Scientist: The surface to cover is a patch of loops and a short strand on an RNA methyltransferase from Erysipelothrix, and the binder is a nanobody.

The target sequence is MIVVGKISVKAILKHQKRPISKLYMRQKRADKDAKYILGLAKSAGIPVEFVSDEVLCELTQTKSHGGVAVECEGRTCDNIKYKESMLYMCVEGLSDPYNMGEVLRTVSALGFDGVITPTYDFYEHEAKLIRASAGASESLVWHFSDDLAQTLTQMGSKGVRIVGAHRNDTSQSLTHYTFNSKSCIVIGGAYRGLSRNVLDTVQDMVRLDYDARVSLSTVGAVSVFAYAAFIQKEGNS

The starting nanobody is QVQLVESGGGLVQAEGSLRLSCLVSGDSFSKNVLGWYRQAPGKQREFVARINRSGTTGYADSVRGRFTISKDNSKKTLYLQMGSLQPEDTAVYYCRLWTNDNYWGQGTQVTVSS

Folding the sequences together gives this model.
């Protein structure tokens, strides 16, 4: 696929979470960003082709390329990294590339180590996801799971507290919940919530207290839980 | 934990053919990009071919049309079919699983005699 824009291209080249076949750059005099991007490509051994603005527009099918484009593969699946202090967000039932990009951006900005999702194929929409994430798709640990319940069970067996966003008779209010030093927050889709198999892995059921006339979107719920976890971590440091 | 084990290297005459295999342990095989690299004596390791999750392939210019990368998800095995071999294809061939840990095999020697 072809990814354009200085922010996305920098993130792809810097973090190398996907195979990169070529960098295309505008022929004009290098500015500070172009010099930095070129340096990242050279240090990574990535071929660079200098092209005219017309060729960039043809390659990218856009005038909004920012003078750079990279040819690369889809995002690779990372291994989960286990540490004494770790914070992961698991999202089930969110397959829209724009909303996924916003989730990645949000949890990255709020200091999360990584994200766990089902295995999705975004195809031609992955460039939109990268842009919506402001490049956070490249910097986070991102694990794809074909069986979220199995993945969460394995995390639990390694001392990670599995915290499900769910409302039932036994759920705790988020305002009174204290996150463990090793936590994975599990958020379900706005329409169906968490699957039964995923719910069975949850160790702490945590609810949001608000008027029940409408439910929060998945992105909204992620943001609220991520911020609650963030302020607790900052208050402790 | 992931292990990559290459096999199928050996000595072959110029214009000959060889098939390399890479057996991958663990559950990352079908999710990630897999590839082949090679290193000739006194040279840097160079890209040869890759195959992504959907089966889309990419090749270095020096091997395009002569080499074919493929995989079998059920056997967790990556393949490189090498045809029209030349002495300059002589190298140690490595398989790679592309993750945040970047797993490599131990390598298999390919020698092409003239």
């Amino acid at each position: 696929m072809i990814v354009v824009g200085k922010i996305s291209v920098k993130a792809i080249l810097k973090h190398q979470k996907r195979p990169i076949s070529k960098l295309y750059m505008r022929q004009k005099r290098a500015d500070k960003d172009a010099k930095y991007i070129l340096g990242l490509a050279k240090s990574a051994g990535i071929p660079v082709e200098f092209v005219s603005d017309e060729v960039l527009c043809e390659l990218t099918q856009t005038k909004s390329h920012g003078g750079v484009a990279v040819e690369c593969e889809g995002r690779t699946c990372d291994n989960i990294k286990y540490k004494e202090s770790m914070l992961y967000m698991c999202v089930e039932g969110l397959s829209d590339p724009y909303n996924m990009g916003e989730v990645l951006r949000t949890v990255s900005a709020l200091g999360f180590d990584g994200v766990i999702t089902p295995t999705y194929d975004f195809y031609e929409h992955e460039a939109k996801l990268i842009r919506a994430s402001a490049g956070a798709s490249e910097s986070l640990v991102w694990h794809f799971s074909d069986d979220l319940a199995q993945t969460l069970t394995q995390m639990g067996s390694k001392g990670v507290r599995i915290v499900g966003a769910h409302r039932n008779d036994t759920s705790q209010s988020l305002t009174h919940y204290t996150f463990n030093s090793k936590s994975c927050i599990v958020i379900g889709g706005a329409y169906r919530g968490l699957s039964r198999n995923v719910l069975d892995t949850v160790q702490d059921m945590v609810r949001l207290d608000y008027d029940a006339r409408v439910s929060l979107s998945t992105v909204g719920a992620v943001s609220v839980f991520a911020y609650a976890a963030f302020i607790q971590k900052e208050g402790n440091s | 934990q992931v292990q990559l084990v290459e096999s199928g290297g050996g000595l072959v005459q110029a214009e000959g053919s060889l098939r390399l295999s890479c057996l991958v342990s663990g559950d990352s095989f079908s999710k990630n990009v897999l590839g082949w690299y090679r290193q000739a004596p006194g040279k840097q390791r160079e890209f040869v071919a890759r195959i992504n999750r959907s089966g889309t392939t990419g090749y270095a210019d020096s091997v395009r049309g002569r080499f074919t990368i493929s995989k079998d998800n059920s056997k967790k095995t990556l393949y490189l079919q090498m045809g029209s071999l030349q002495p300059e294809d002589t190298a140690v061939y490595y398989c790679r699983l592309w993750t945040n840990d970047n797993y490599w095999g131990q390598g298999t020697q390919v020698t092409v005699s003239s």

How do they meet?

Colleague: The structures and binding outcomes here are all predicted, with nothing measured. Numbering runs sequentially along each chain, without an antibody scheme. CDR1 lies against target P19, C77 and F144, CDR2 reaches target E73, and CDR3 follows the target loop from T76 to K81. Each design is compared with its parent, the best one so far.

Scientist: True or false: N32H with Y103L makes a weaker binder.

Colleague: True, predicted binding weakens. In CDR1, N32 rests against target C77 and hydrogen-bonds to its backbone, while the bulkier histidine only grazes it. In CDR3, leucine lacks the hydroxyl of Y103 and loses the bond to target N79. Either loss could outweigh a new contact between binder V33 and target T76.

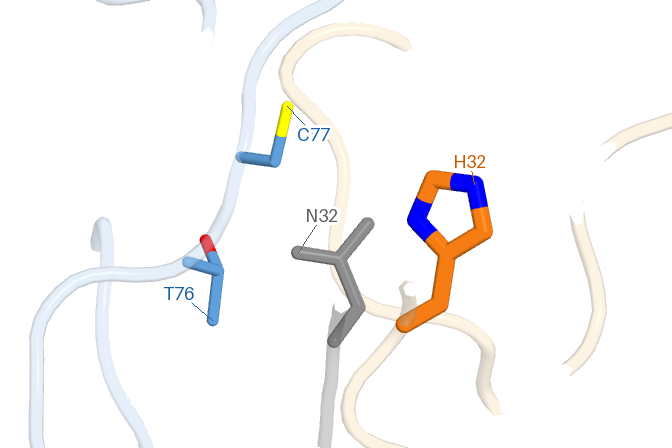
N32H beside target T76 and C77, with the old side chain gray, the new one orange and target residues blue. Throughout, dashed lines are the polar contacts of just the one model drawn; a bond that most other predictions lack is treated as absent in the text.

Scientist: Would a design with K31L, N52L and T56S outcompete the parent?

Colleague: No, it is predicted to lose badly. In the parent, K31 in CDR1 bonds to the backbone of target F144, and N52 in CDR2 bonds to target E73, while binder T56 has no steady contact. Leucine side chains cannot make those bonds, but the variant has no reliable pose to confirm that explanation.

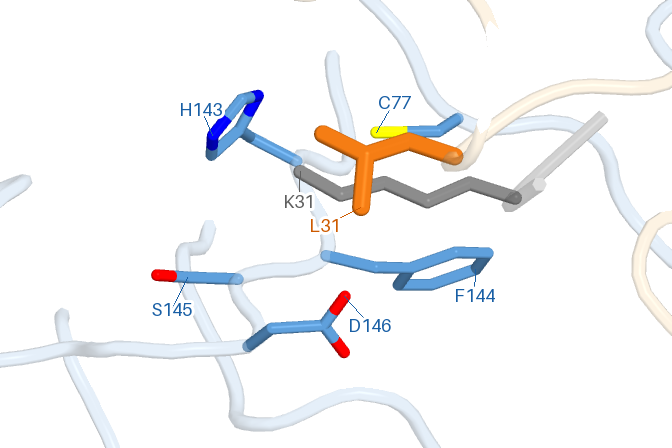
K31L near target C77 and H143 through D146.

Scientist: I only have budget for improvements. Does V33P with N52D and D101Y qualify?

Colleague: It doesn't; predicted binding falls sharply, with no convincing placement. Binder V33 touches target P19 and E73 in the parent. Aspartate at binder 52 may repel that glutamate, and tyrosine at 101 in CDR3 gives up a salt bridge to target K81.

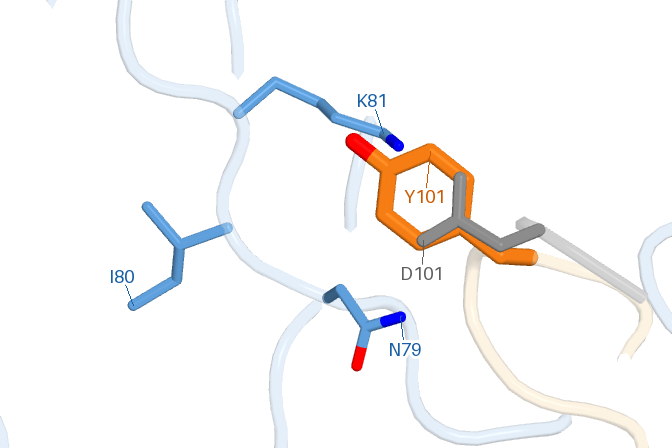
D101Y laid onto the parent's pose, near target N79, I80 and K81.

Scientist: True or false: K31L, V33P and Y103G together weaken binding.

Colleague: False, the modelled binder is stronger, and it becomes the parent. L31 stays against target C77 but loses the bond to F144. P33 keeps target P19 and trades E73 for T76, while G103 drops the bond to target N79. Those two hydrogen bonds look dispensable here. Proline may stiffen CDR1 usefully, though no substitution can be credited alone.

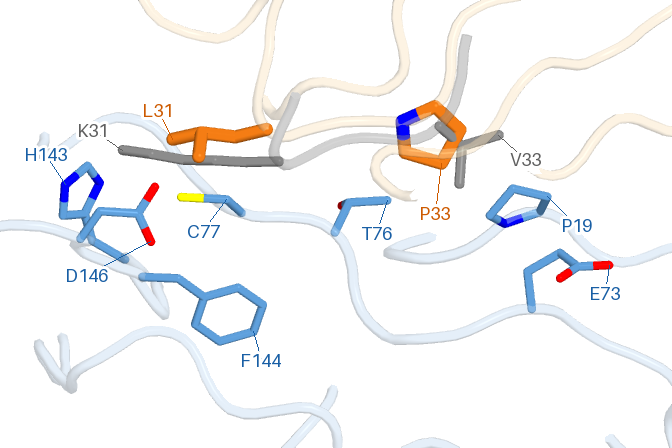
K31L and V33P with target P19, E73, T76, C77 and F144.

Scientist: Would P33V with N100A outcompete this parent?

Colleague: No, it is expected to lose heavily, and its position is unresolved. The reversion removes the proline lying against target P19 and T76. In CDR3, N100 nestles against target D78 and N79 and bonds to the latter's backbone. Alanine has no amide to offer, which may be part of the cost.

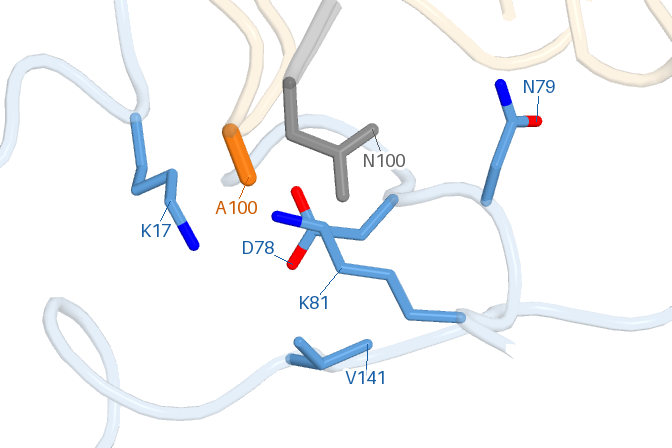
N100A near target D78, N79 and K81.

Scientist: Do P33Y, N52H and N100Q earn a place in the budget?

Colleague: They don't; computed binding drops steeply, without a trustworthy pose. All three enlarge residues at the interface. Glutamine keeps the amide of binder N100, but its extra carbon might carry it past the backbone of target N79.

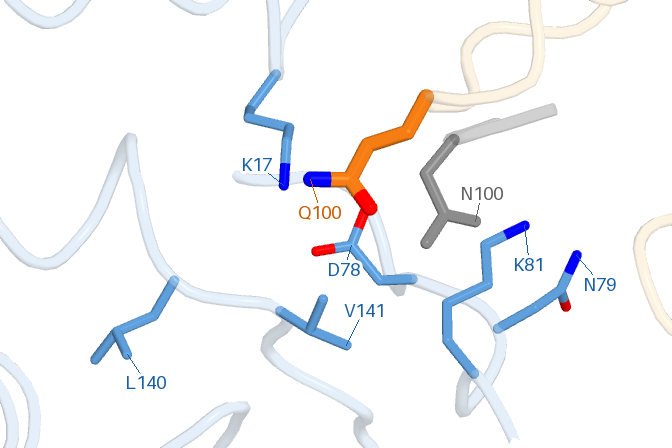
N100Q laid onto the parent's pose, near target D78, N79 and K81.

Scientist: True or false: S28G, G58D and N102G make a weaker binder.

Colleague: False, predicted binding improves, and all three carry forward. The contacts don't explain it. Position 28 in CDR1 loses a hydrogen bond to target N79, and neither 58 in CDR2 nor 102 in CDR3 holds a steady contact before or after. The glycines might let the loops bend more favorably.

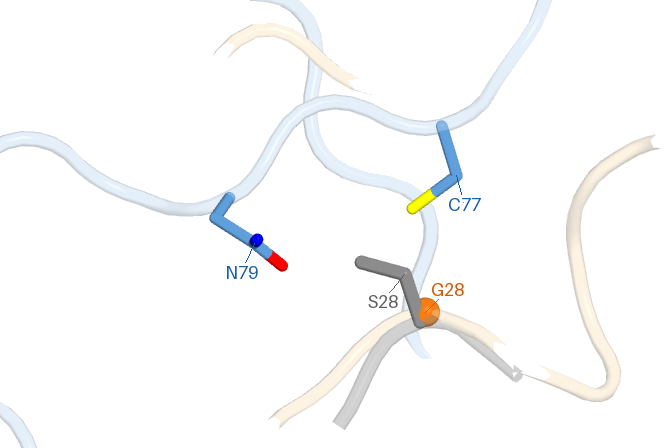
S28G beside target C77 and N79.

Scientist: Would W98Y, T99A and N100G beat the parent?

Colleague: No, the prediction is far worse, with no settled pose. In this CDR3 stretch, W98 covers target P19 and T76, while T99 and N100 both hydrogen-bond to target N79. A smaller ring and the loss of two polar side chains probably strip away much of that hold.

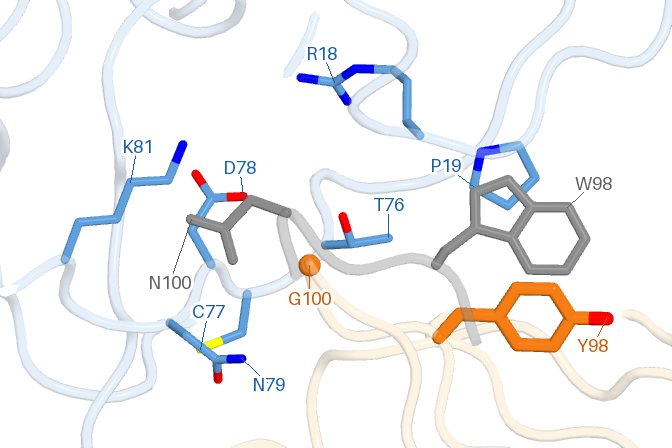
N100G and W98Y with target P19, T76, D78 and N79.

Scientist: Does N52L with N100G qualify as an improvement?

Colleague: It doesn't; expected binding is much lower, and no dependable complex emerges. Binder N52 now simply leans on target E73, so the clearer chemical loss is the N100 side chain against target D78 and N79. The pair doesn't isolate either effect.

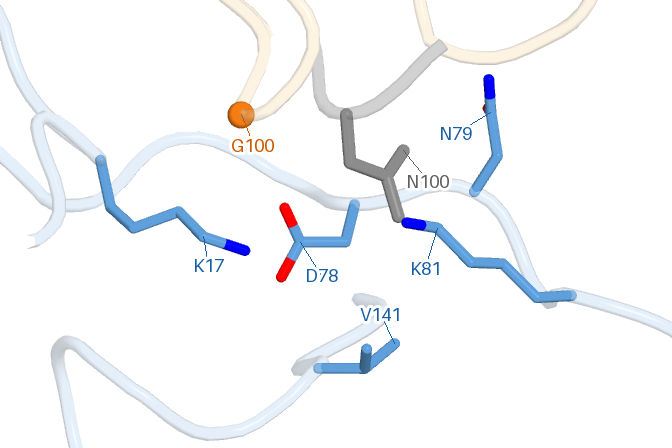
N100G near target D78, N79 and K81.

Scientist: True or false: N32T, W98L and D101L weaken the binder.

Colleague: True, greatly, in a prediction that leaves the pose uncertain. Threonine may not reach the backbone of target C77 as N32 does, and leucine offers target P19 and T76 less surface than W98. At binder 101, leucine can neither bond to target N79 nor pair with K81.

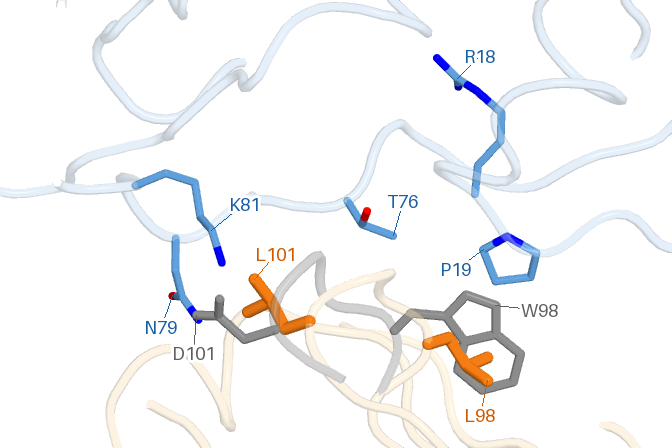
W98L and D101L laid onto the parent's pose, with target P19, T76, N79 and K81.

Scientist: Would N52L with T56S outcompete the parent?

Colleague: Yes, the predictions suggest it would, so this is the new parent. L52 still lies against target E73, and S56 has no steady contact. The pose shifts, however, bringing D27 in CDR1 against target H143 and S145, with a hydrogen bond to the histidine. Binder L31 leaves target C77, P33 leaves target T76, and R50 leaves target P19.

The gain may come from that repositioning. Both substitutions fare badly alongside K31L in the starting nanobody, so their value appears to depend on the surrounding sequence.

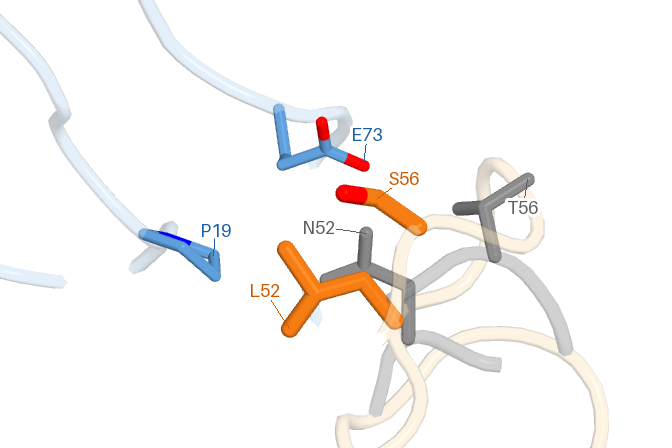
N52L and T56S with target P19 and E73.

Scientist: Is D27S with N32S and N100D worth the budget?

Colleague: It isn't; modelled binding plunges, with no clear placement. Binder D27 bonds to target H143, T151 and the backbone of D146, despite that residue's like charge. Serine may be too short for this network, or for the bond from binder 32 to target C77. Aspartate at binder 100 could also repel target D78.

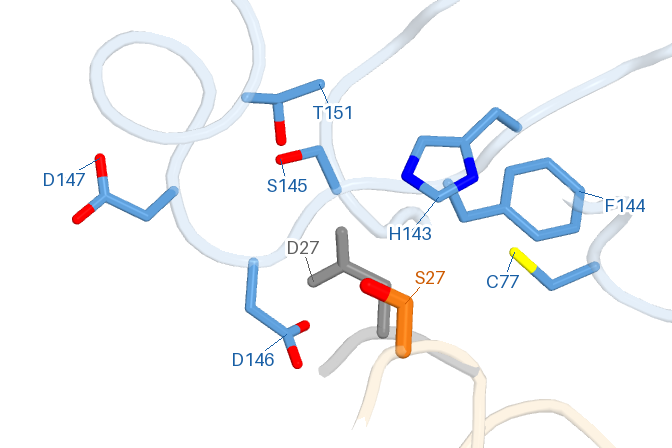
D27S near target H143, S145, D146 and T151.

Scientist: True or false: D27G, R53Y and D101N make a weaker binder.

Colleague: True, it is predicted to be much weaker, and lacks a credible pose. Glycine removes the D27 side chain, tyrosine forfeits the salt bridge from R53 in CDR2 to target D121, and asparagine neutralizes the partner of target K81. Lost charge pairing is a plausible cause.

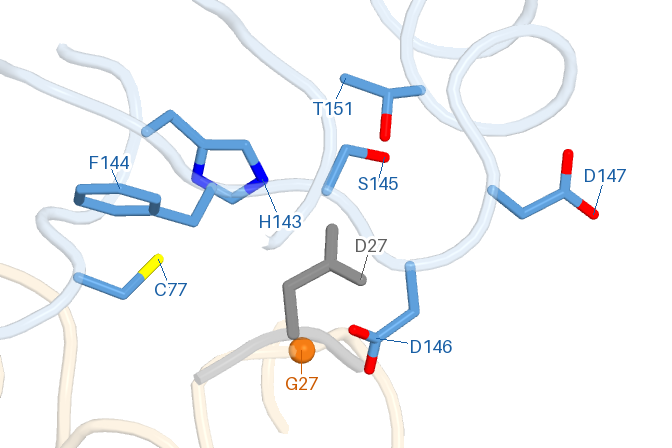
D27G laid onto the parent's pose, near target H143, S145, D146 and T151.

Scientist: Would L31K with T99I win against the parent?

Colleague: No, it is computed to lose by a wide margin. Binder L31 sits against target T119 and F144. Lysine regains its original contact with target C77 and bond to the F144 backbone, in a different pose. Binder 99 touches target N79 either way. The parent's pose may prefer a nonpolar residue at 31, though isoleucine could share the blame.

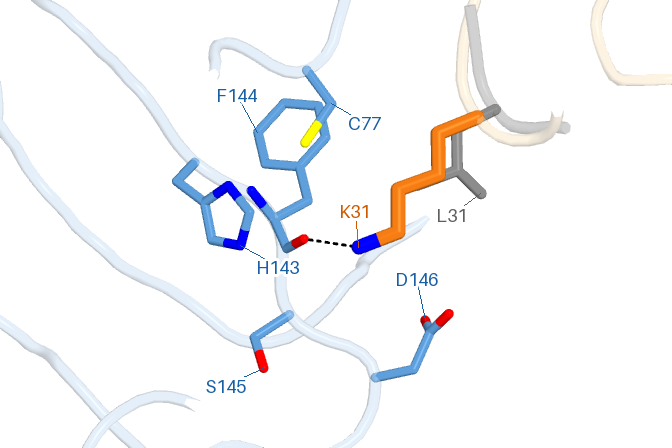
L31K with the old binder laid onto the new pose, near target C77 and F144.

Scientist: Do G28F, T99A and N100G make the budget?

Colleague: They don't; predicted binding is far lower, and the placement is doubtful. Binder G28 only brushes target C77 and F144, but a phenyl ring may not fit there. The other substitutions trim away side chains that meet target N79.

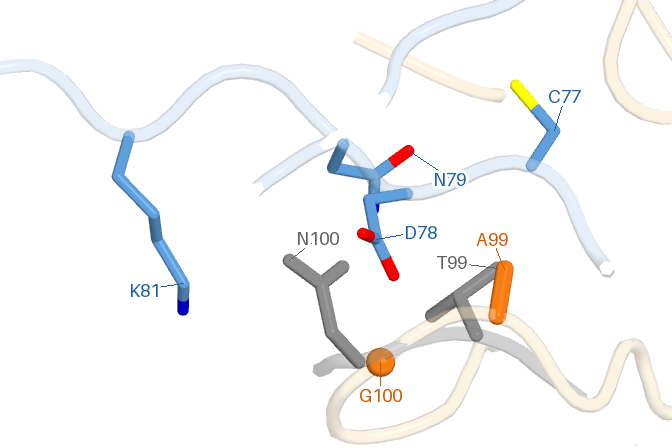
N100G and T99A laid onto the parent's pose, near target D78 and N79.

Scientist: True or false: S30Q, L31M and N32Q weaken binding.

Colleague: True, the predicted loss is large. In CDR1, Q30 makes fuller contact with target T119 than serine does, and M31 keeps target T119 and F144. Q32 retains target T76 but loses C77, and binder N100 lets go of target D78 and N79. Binder R53 gains a bond to the backbone of target R75, and W98 gains target R18 and P19, apparently without compensating. The longer amide at 32 may disturb the fit along this loop.

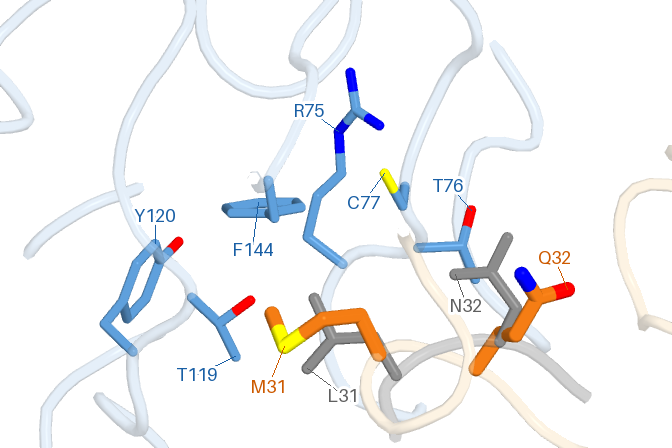
L31M and N32Q with target T76, C77, T119 and F144.

Scientist: Would N32S, R53A and S54N outcompete the parent?

Colleague: No, the design is expected to fall far behind, with no reliable pose. It puts the bond from binder N32 to target C77 at risk and removes the charge facing target D121. In CDR2, S54 bonds to target E73 through both backbone and side chain, an arrangement the larger asparagine may upset.

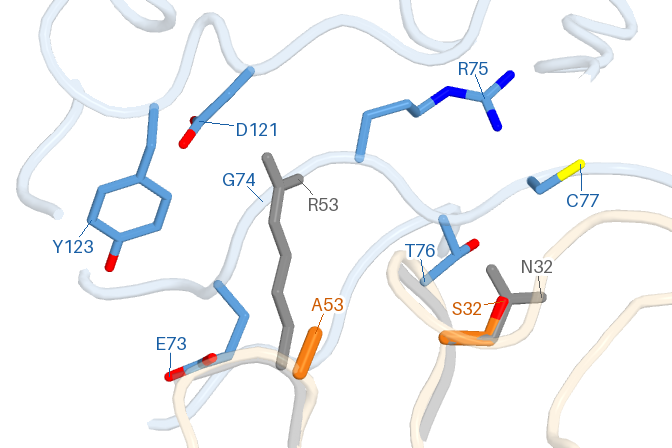
R53A and N32S laid onto the parent's pose, near target E73, C77 and D121.

Scientist: Which design is best overall?

Colleague: The one carrying S28G, K31L, V33P, N52L, T56S, G58D, N102G and Y103G. It is predicted to bind far better than the start, with a confidently modelled interface.

Its sequence is QVQLVESGGGLVQAEGSLRLSCLVSGDGFSLNPLGWYRQAPGKQREFVARILRSGSTDYADSVRGRFTISKDNSKKTLYLQMGSLQPEDTAVYYCRLWTNDGGWGQGTQVTVSS

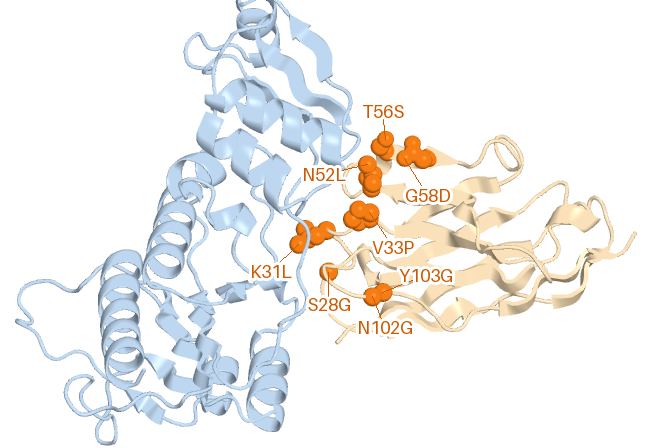
The whole final complex, with the target pale blue, the binder pale orange and side chains that differ from the start as orange spheres.

Scientist: What does this target want from a binder?

Colleague: The predictions favor short polar side chains along the target loop: binder N32 and N100 bonding to the backbone of target C77 and N79, binder T99 resting on target N79, and binder D101 pairing with target K81. Around these, they favor binder D27 bonding to target H143 and T151, a nonpolar L31 against target T119 and F144, and a positive R53 opposite target D121. Binder L52 and the small hydroxyl of S54 meet target E73. The framework contributes too, with Q1 at target N79 and I80, and K76 pairing with target D146.

They argue against resizing either asparagine or removing the charges at binder 27, 53 and 101. Every design that does so fares worse, although each carries other substitutions too, so the individual roles remain inferences.